User: A phenylalanine sits on a helix beside a strand in my target, the Transcription regulator AsnC/Lrp ligand binding domain-containing protein from Mesorhizobium. What does a 70-residue minibinder need at this site?

Target sequence: MDDLDRSVDPTSLGKSLTVVVTVELDREHLDVLSAFKRAMQAAKEVTQCYMVTGDADFVLILAIEDLDAFDVFVKTKLFTDPSVRKFKSMITLDRVKTEPRITE

Starting binder: GPNEPSTIDAAMEVEKQPDLSKPLRAKVTLVVHADPNSPEDLRIRALARAAAAKFREFLADWRRRYEALQ

Modelled complex:
């Protein structure tokens, strides 16, 4: 019974927006990276979090109810975090493919 | 190019500055090139415009709070 309930589509749970966020941290200390990872692991809005190469440090995929909920997330998890130097938020327009498994 | 029929984007970018005496660097980017004969493009355009409007409201509020702390 519980196994069948765990296959519920996230959009049916009232989460209607997927937002992509890139984050750049002030990387003076290793503790900053570890603390941010823990905060993102604990945040219910964050469905995926990747540490990436390039100009940004992290890419987040958020599942949120609406843009007002997004505002709360940004205020409480990003803007008020002194280690977050820069972030960019992008609304997803189309879910072209969401199969995370790597196939060869 | 001019032959790309649909380019719809709404993004918010915020950068805190090392010198706290300087204003918050932030912007909202909205790029909307949609085919008026495509109902799907029209829906996506409306979403992007709504997102951009909300992002501008957020930035105005956050900028006021940031300046009040300086």
């Amino acid at each position: 019974m519980d196994d069948l309930d765990r296959s519920v589509d996230p959009t049916s749970l009232g989460k209607s927006l997927t937002v992509v966020v890139t984050v750049e941290l002030d990387r003076e200390h290793l503790d900053v990276l570890s603390a941010f990872k823990r905060a993102m692991q604990a945040a219910k809005e964050v469905t995926q979090c990747y540490m990436v190469t390039g100009d940004a440090d992290f890419v987040l995929i958020l599942a949120i109810e609406d843009l007002d909920a997004f505002d709360v997330f940004v205020k409480t998890k990003l803007f008020t975090d002194p280690s977050v130097r820069k972030f960019k938020s992008m609304i997803t327009l189309d879910r072209v493919k969401t199969e995370p498994r790597i196939t060869e | 190019g001019p032959n790309e029929p649909s380019t719809i984007d709404a993004a918010m970018e915020v950068e805190k500055q090392p010198d706290l005496s300087k204003p918050l660097r932030a912007k909202v980017t909205l790029v909307v090139h949609a085919d008026p004969n495509s109902p799907e493009d029209l829906r996506i355009r409306a979403l992007a415009r709504a997102a951009a409007a909300k992002f501008r409201e957020f930035l105005a509020d956050w900028r006021r709070r940031y300046e009040a702390l300086q």

Expert: That residue is the target's Phe79. Every structure here, and the direction of every change in binding, comes from computation and has not been checked by experiment. Each mutant is compared with the parent, the best design so far. The starting binder cannot be placed reliably on the target, so its contacts are unknown.

User: What happens with A10W and E15D in the binder's strand, plus A51S and F58K in its helix?

Expert: This mutant is predicted to bind worse. It has no dependable placement either, so no contact explains the decline.

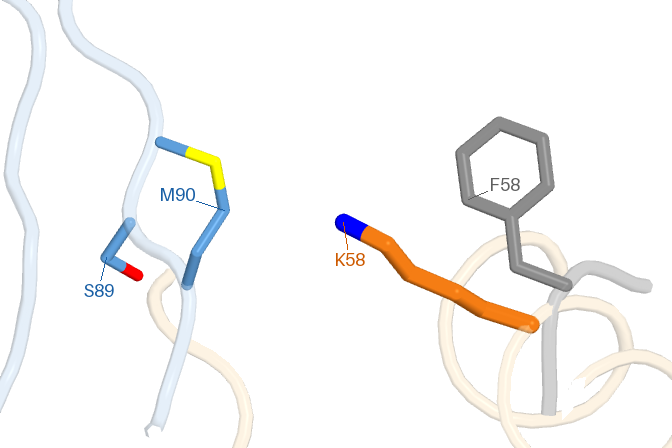
F58K near target Ser89 and Met90, with the old binder laid onto the new pose, the old side chain gray, the new one orange and target residues blue. In every panel, a dashed line is a polar contact in that particular model; the text goes by what most predictions agree on, which may be fewer bonds.

User: What about F58K with two other helix mutations, A51F and W62H, and E13F in the strand?

Expert: The predicted effect is negative, and the binding mode stays uncertain. Both mutants so far replace the ring of binder Phe58 with a charged chain, but neither isolates that change.

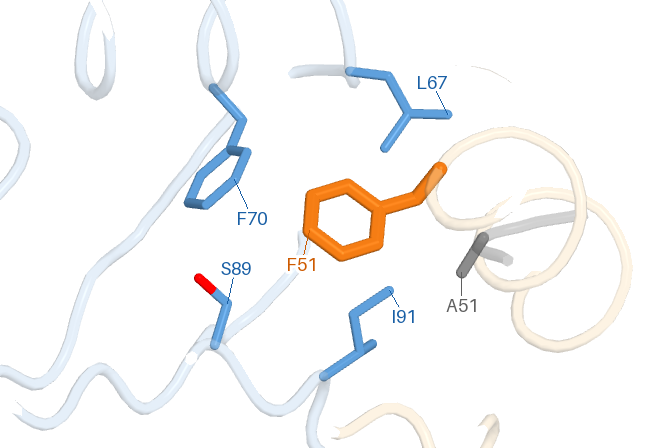
A51F with target Leu67, Phe70, Ser89 and Ile91.

User: And V14F alone, which enlarges a hydrophobic side chain on the strand?

Expert: Predicted binding is about the same, so the parent stays. The extra bulk does not settle the binder into a defined position.

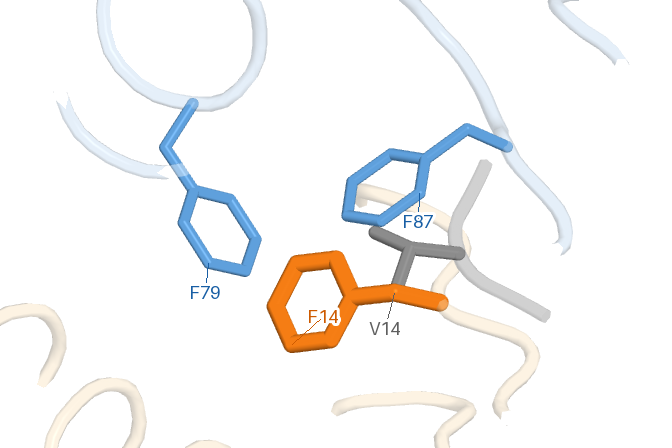
V14F beside target Phe79 and Phe87.

User: How about M12I and E13R in the strand, K16M in the following loop and Y66E in the helix?

Expert: The combination is computed to be unfavorable. It reverses one charge, removes another and adds a third, but without a trustworthy complex the cause remains open.

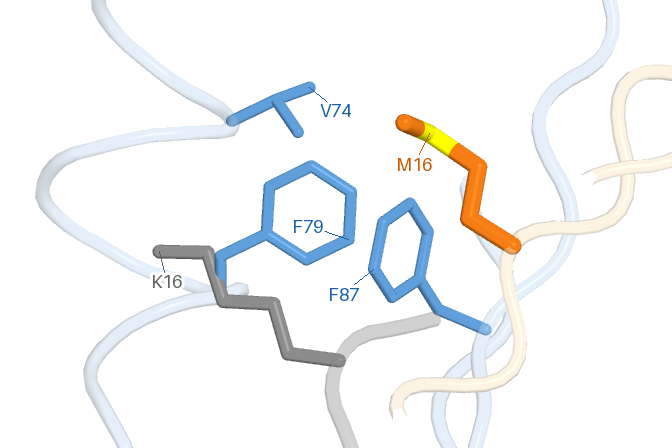
K16M near target Val74, Phe79 and Phe87, with the old binder laid onto the new pose.

User: Suppose the strand takes V14L, the loop K16Q, and the helix I44Y and F58R.

Expert: That mutant is predicted to bind worse. Binder position 58 again becomes charged, though the interface is unresolved and any of the four mutations could be responsible.

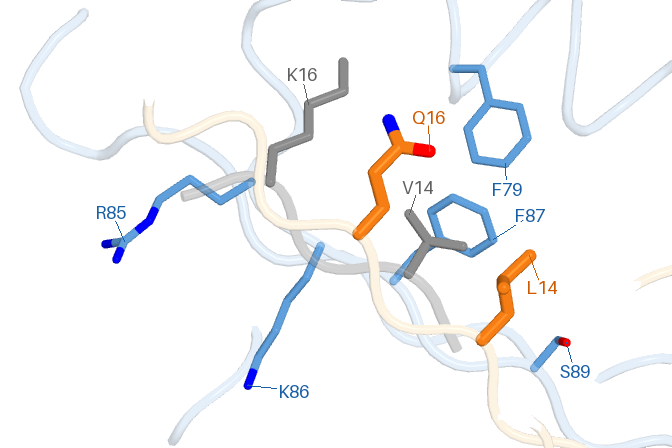
K16Q and V14L near target Phe79, Arg85 and Phe87, with the old binder overlaid on the new pose.

User: What do A10Y and V14F in the strand do together with A51L and W62I in the helix?

Expert: The predicted effect is neutral, and they are not kept. This mutant does, however, adopt a defined pose. Its Tyr10 rests on target Ile91, its Leu51 on Leu67 and Ile91, and its Ile62 on Lys75 and Phe79. Binder Phe14 lies against target Phe87, and their backbones share a hydrogen bond. A plausible set of contacts therefore need not mean stronger predicted binding.

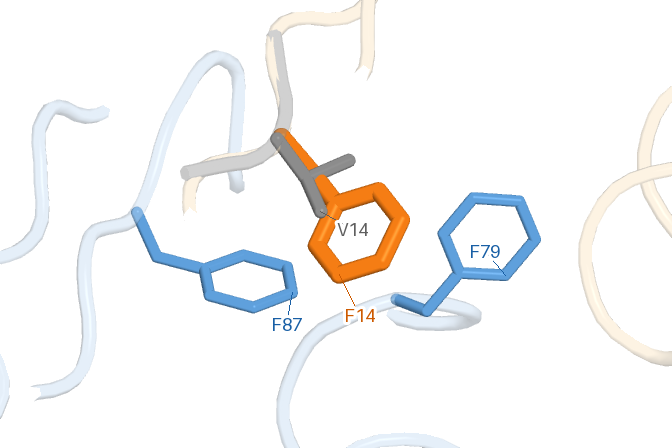
V14F in the combined mutant, with target Phe79 and Phe87.

User: What if E13L alone swaps an acid on the strand for a hydrophobic residue?

Expert: It is computed to be unfavorable. This suggests that binder Glu13 offers something leucine cannot, perhaps its charge, although the placement is too uncertain to show a partner.

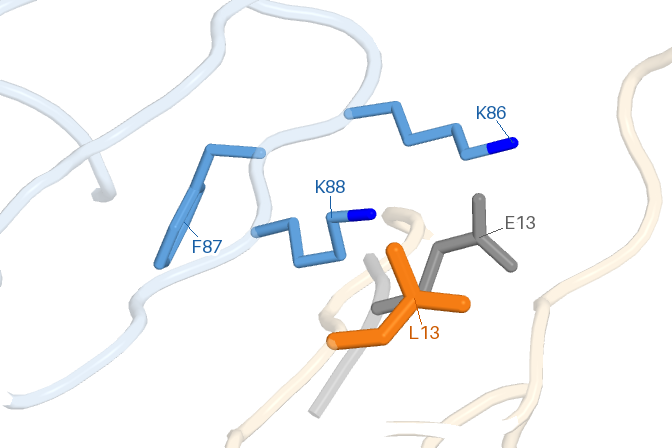
E13L with target Lys86, Phe87 and Lys88.

User: And A11Q, a longer, polar side chain on the same strand?

Expert: Binding is predicted to be essentially unchanged, and the interface is still undefined. The binder keeps Ala11.

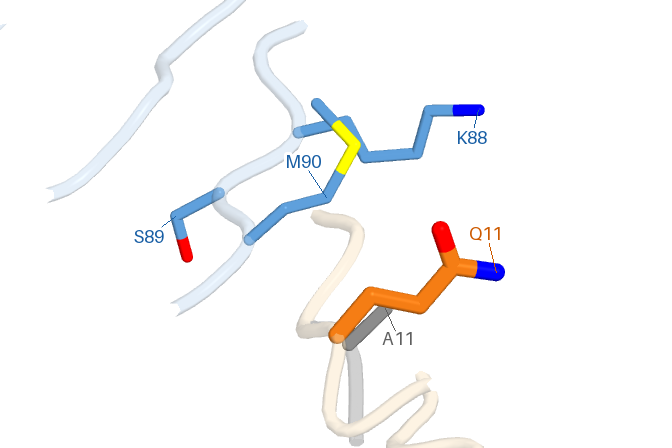
A11Q with target Lys88, Ser89 and Met90.

User: How does E13Q in the strand fare with I44V, F58Y and D61S in the helix?

Expert: The predicted effect is negative. Losing the charge of binder Glu13 may contribute, as with E13L, but there are three other mutations and no reliable contacts to consult.

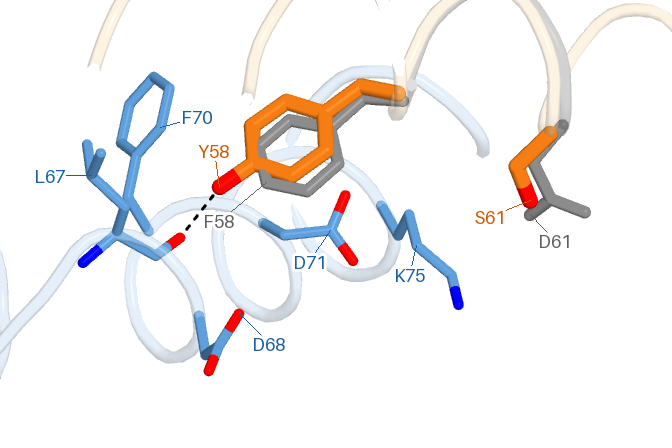
F58Y and D61S with target Leu67, Asp71 and Lys75.

User: What about A10V, which adds two methyl groups to a strand residue?

Expert: This mutant is predicted to bind far better and becomes the parent. The binder now has a defined position, in which Val10 only grazes target Ser89, Met90 and Ile91. Such light contact hardly explains so large a gain. Valine branches at its beta carbon and favors strands, so it may help hold this segment in shape to pair with the target's strand.

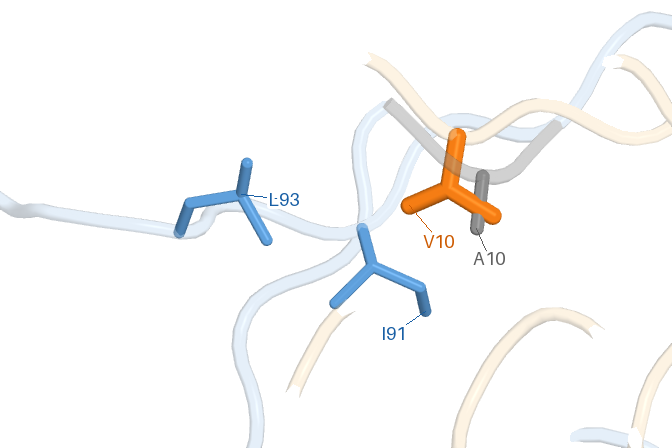
A10V with target Ile91 and Leu93.

User: With Val10 in place, what does W62Y do in the helix?

Expert: The parent's Trp62 hydrogen-bonds to target Asp71 and lies against Val74, Lys75, Phe79 and Phe87. The mutation is computed to be strongly favorable and is carried forward. Tyr62 retains the hydrogen bond and all those neighbors except Phe87. Since it gains no partner, the contacts alone do not account for the result. Possibly the smaller ring lets the helices fit together more comfortably while still offering a donor to Asp71.

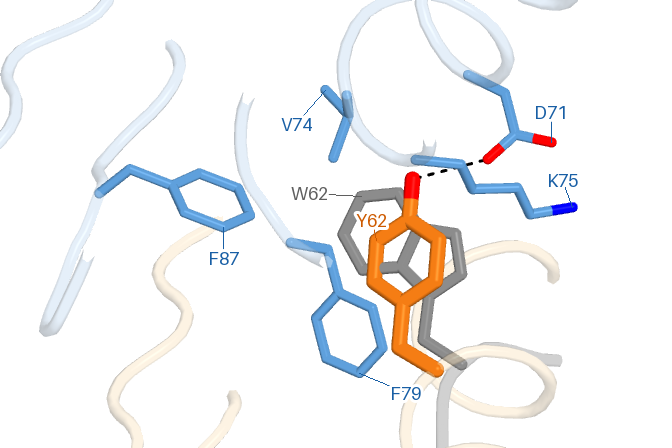
W62Y with target Asp71, Val74, Lys75, Phe79 and Phe87.

User: What about L24V in a loop, with I44F, K54Y and Y66F in the helix?

Expert: Binder Leu24 and Tyr66 both touch target Phe79, and binder Ile44 meets target Leu93. The binder's Lys54 runs along target Leu67 and forms a salt bridge with Asp68. The mutant is predicted to bind far worse and can no longer be placed reliably. Tyrosine cannot keep that salt bridge, and resizing two hydrophobic residues may spoil their fit, but the effects cannot be separated.

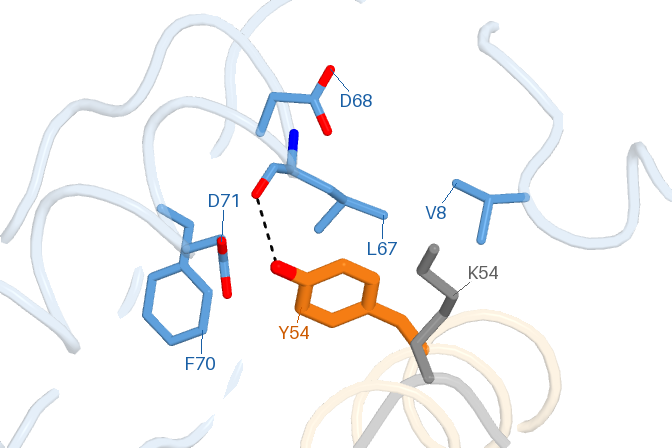
K54Y with target Leu67, Asp68, Phe70 and Asp71.

User: What does reversing a helix charge with E40R do?

Expert: Binder Glu40 sits near another negative charge, target Asp94. The computed effect is neutral, so the parent is unchanged. Arg40 does form a salt bridge with Asp94. Such a pair may be worth little if water competes for both charges and a flexible side chain must be held still.

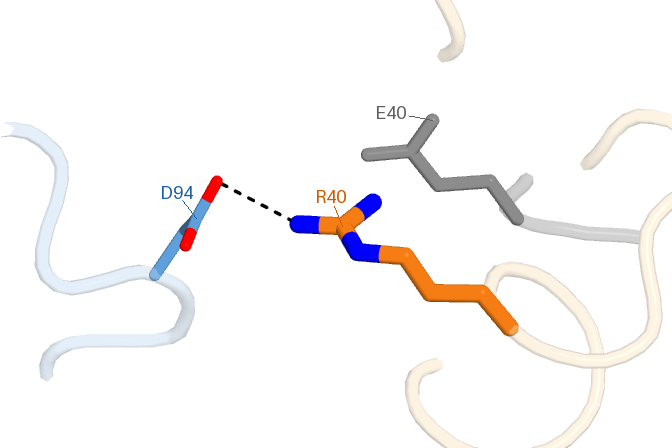
E40R with target Asp94.

User: And R65L, near the far end of that helix?

Expert: Binder Arg65 leans on target Lys75 and Phe79, bringing its positive charge close to the lysine's. Predicted binding stays about level, and arginine remains. Leu65 removes the like-charge pairing but only brushes those two residues, so reduced repulsion may be offset by poorer packing.

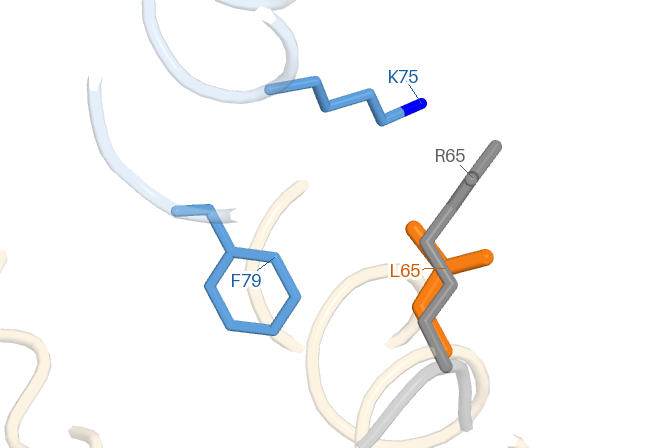
R65L with target Lys75 and Phe79.

User: What happens with K16F, in the loop just past the strand?

Expert: The side chain of binder Lys16 hydrogen-bonds to the target backbone at Phe79, Asp81 and Val84, while its own backbone pairs with that of Arg85. The mutation is computed to be unfavorable. Phe16 keeps the backbone pairing and contacts target Phe79, Val84, Arg85 and Phe87, but its ring cannot donate those hydrogen bonds.

Elsewhere, binder Glu15 loses its salt bridge to target Arg85, and binder Leu24 leaves Phe79. Binder Ala11 now meets target Lys88, and binder Asp61 approaches the like-charged target Asp71. The added packing probably fails to repay the lost polar contacts.

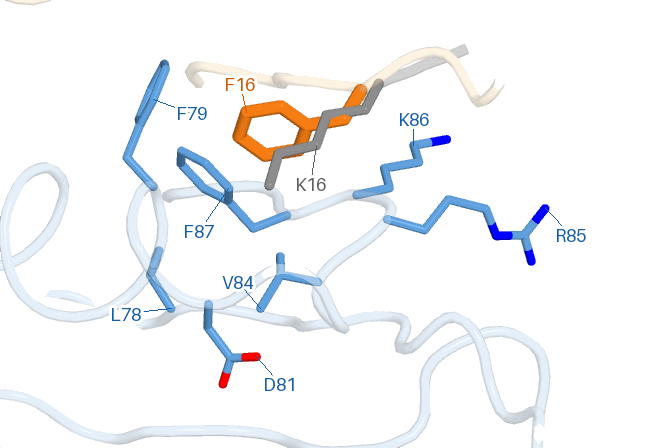
K16F with target Phe79, Asp81, Val84, Arg85 and Phe87.

User: How about F55V, in the middle of the helix?

Expert: Binder Phe55 nestles against target Phe70 and Ile91. The predicted effect is strongly negative, and the complex loses its defined arrangement. Phenylalanine reaches both a helix and a strand of the target, and valine is probably too short to do so. Its beta branching also tends to suit helices poorly.

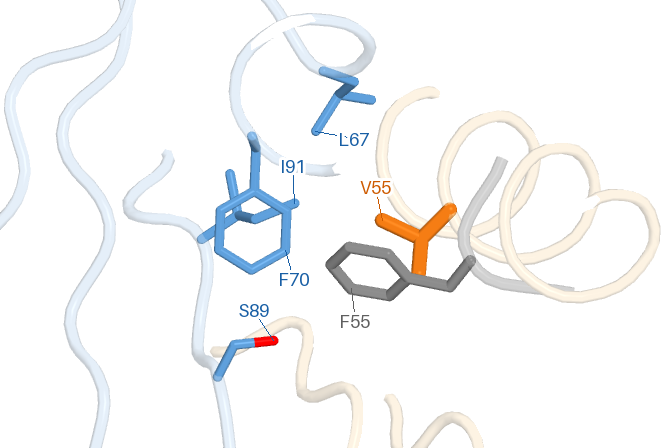
F55V with target Leu67, Phe70, Ser89 and Ile91.

User: What about E4G and P18K in the loops, with E40R and L59A in the helix?

Expert: Binder Glu4, Pro18 and Leu59 have no lasting contact with the target, while Glu40 lies near target Asp94. This mutant is predicted to bind better and becomes the parent. Arg40 forms its salt bridge with Asp94, and the other three positions still lack a steady partner. Binder Met12 loses contact with target Phe70, and binder Asp61 moves near target Asp71.

E40R alone is neutral, so these contacts do not explain the gain. A shift in overall charge or in the binder's shape could contribute, but no single mutation can be credited.

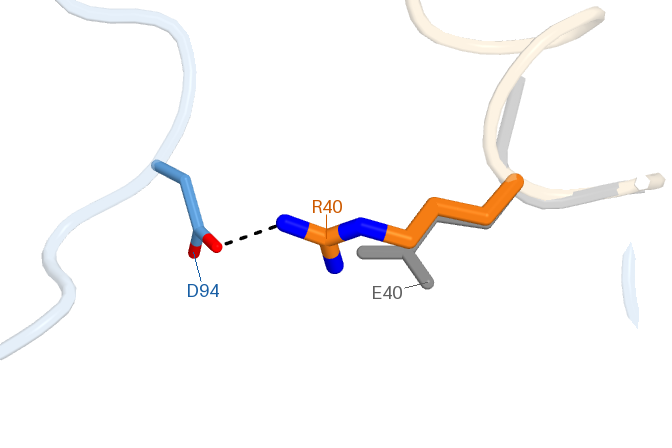
E40R and target Asp94, with the old binder laid onto the new pose.

User: Which design ranks highest overall?

Expert: The one carrying E4G, A10V, P18K, E40R, L59A and W62Y. It is predicted to bind far better than the start, and its interface is modelled with confidence.

Its sequence: GPNGPSTIDVAMEVEKQKDLSKPLRAKVTLVVHADPNSPRDLRIRALARAAAAKFREFAADYRRRYEALQ

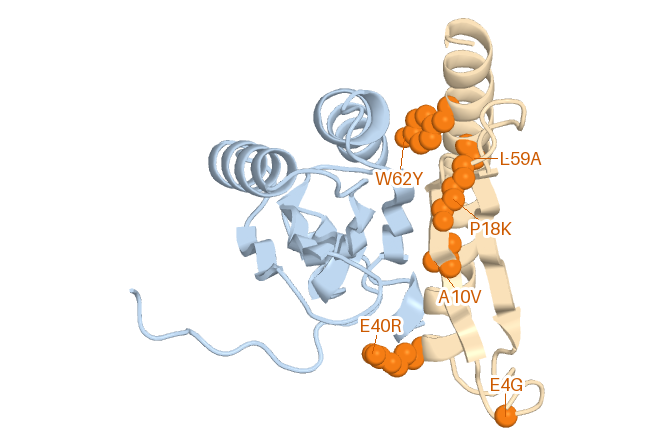
The whole complex, with the target pale blue, the binder pale orange and side chains that differ from the start as orange spheres.

User: So what does this target want from a binder?

Expert: The predictions favor a strand that pairs with the target's strand, alongside a helix that covers the neighboring hydrophobic surface. Binder Met12, Val14 and Lys16 make backbone hydrogen bonds to target Ser89, Phe87 and Arg85, respectively. At binder position 10, against target Ile91, valine is much preferred to alanine. Binder Glu13 and Glu15 form salt bridges with target Lys86 and Arg85, which may explain the cost of E13L. Position 16 favors lysine, which can donate hydrogen bonds to the target's loop.

On the binder's helix, the predictions favor a large ring at 55, against target Phe70 and Ile91, and tyrosine at 62, reaching Asp71 and Phe79. Binder Leu24, Arg65 and Tyr66 also gather around Phe79. Binder Ile44, Lys54 and Phe58 extend the interface, though no mutant tests them singly.

The changes to avoid, by these predictions, are shrinking binder Phe55 to valine and making Glu13 or Lys16 hydrophobic. Removing a like-charge pairing at binder position 40 or 65 is expected to do little by itself.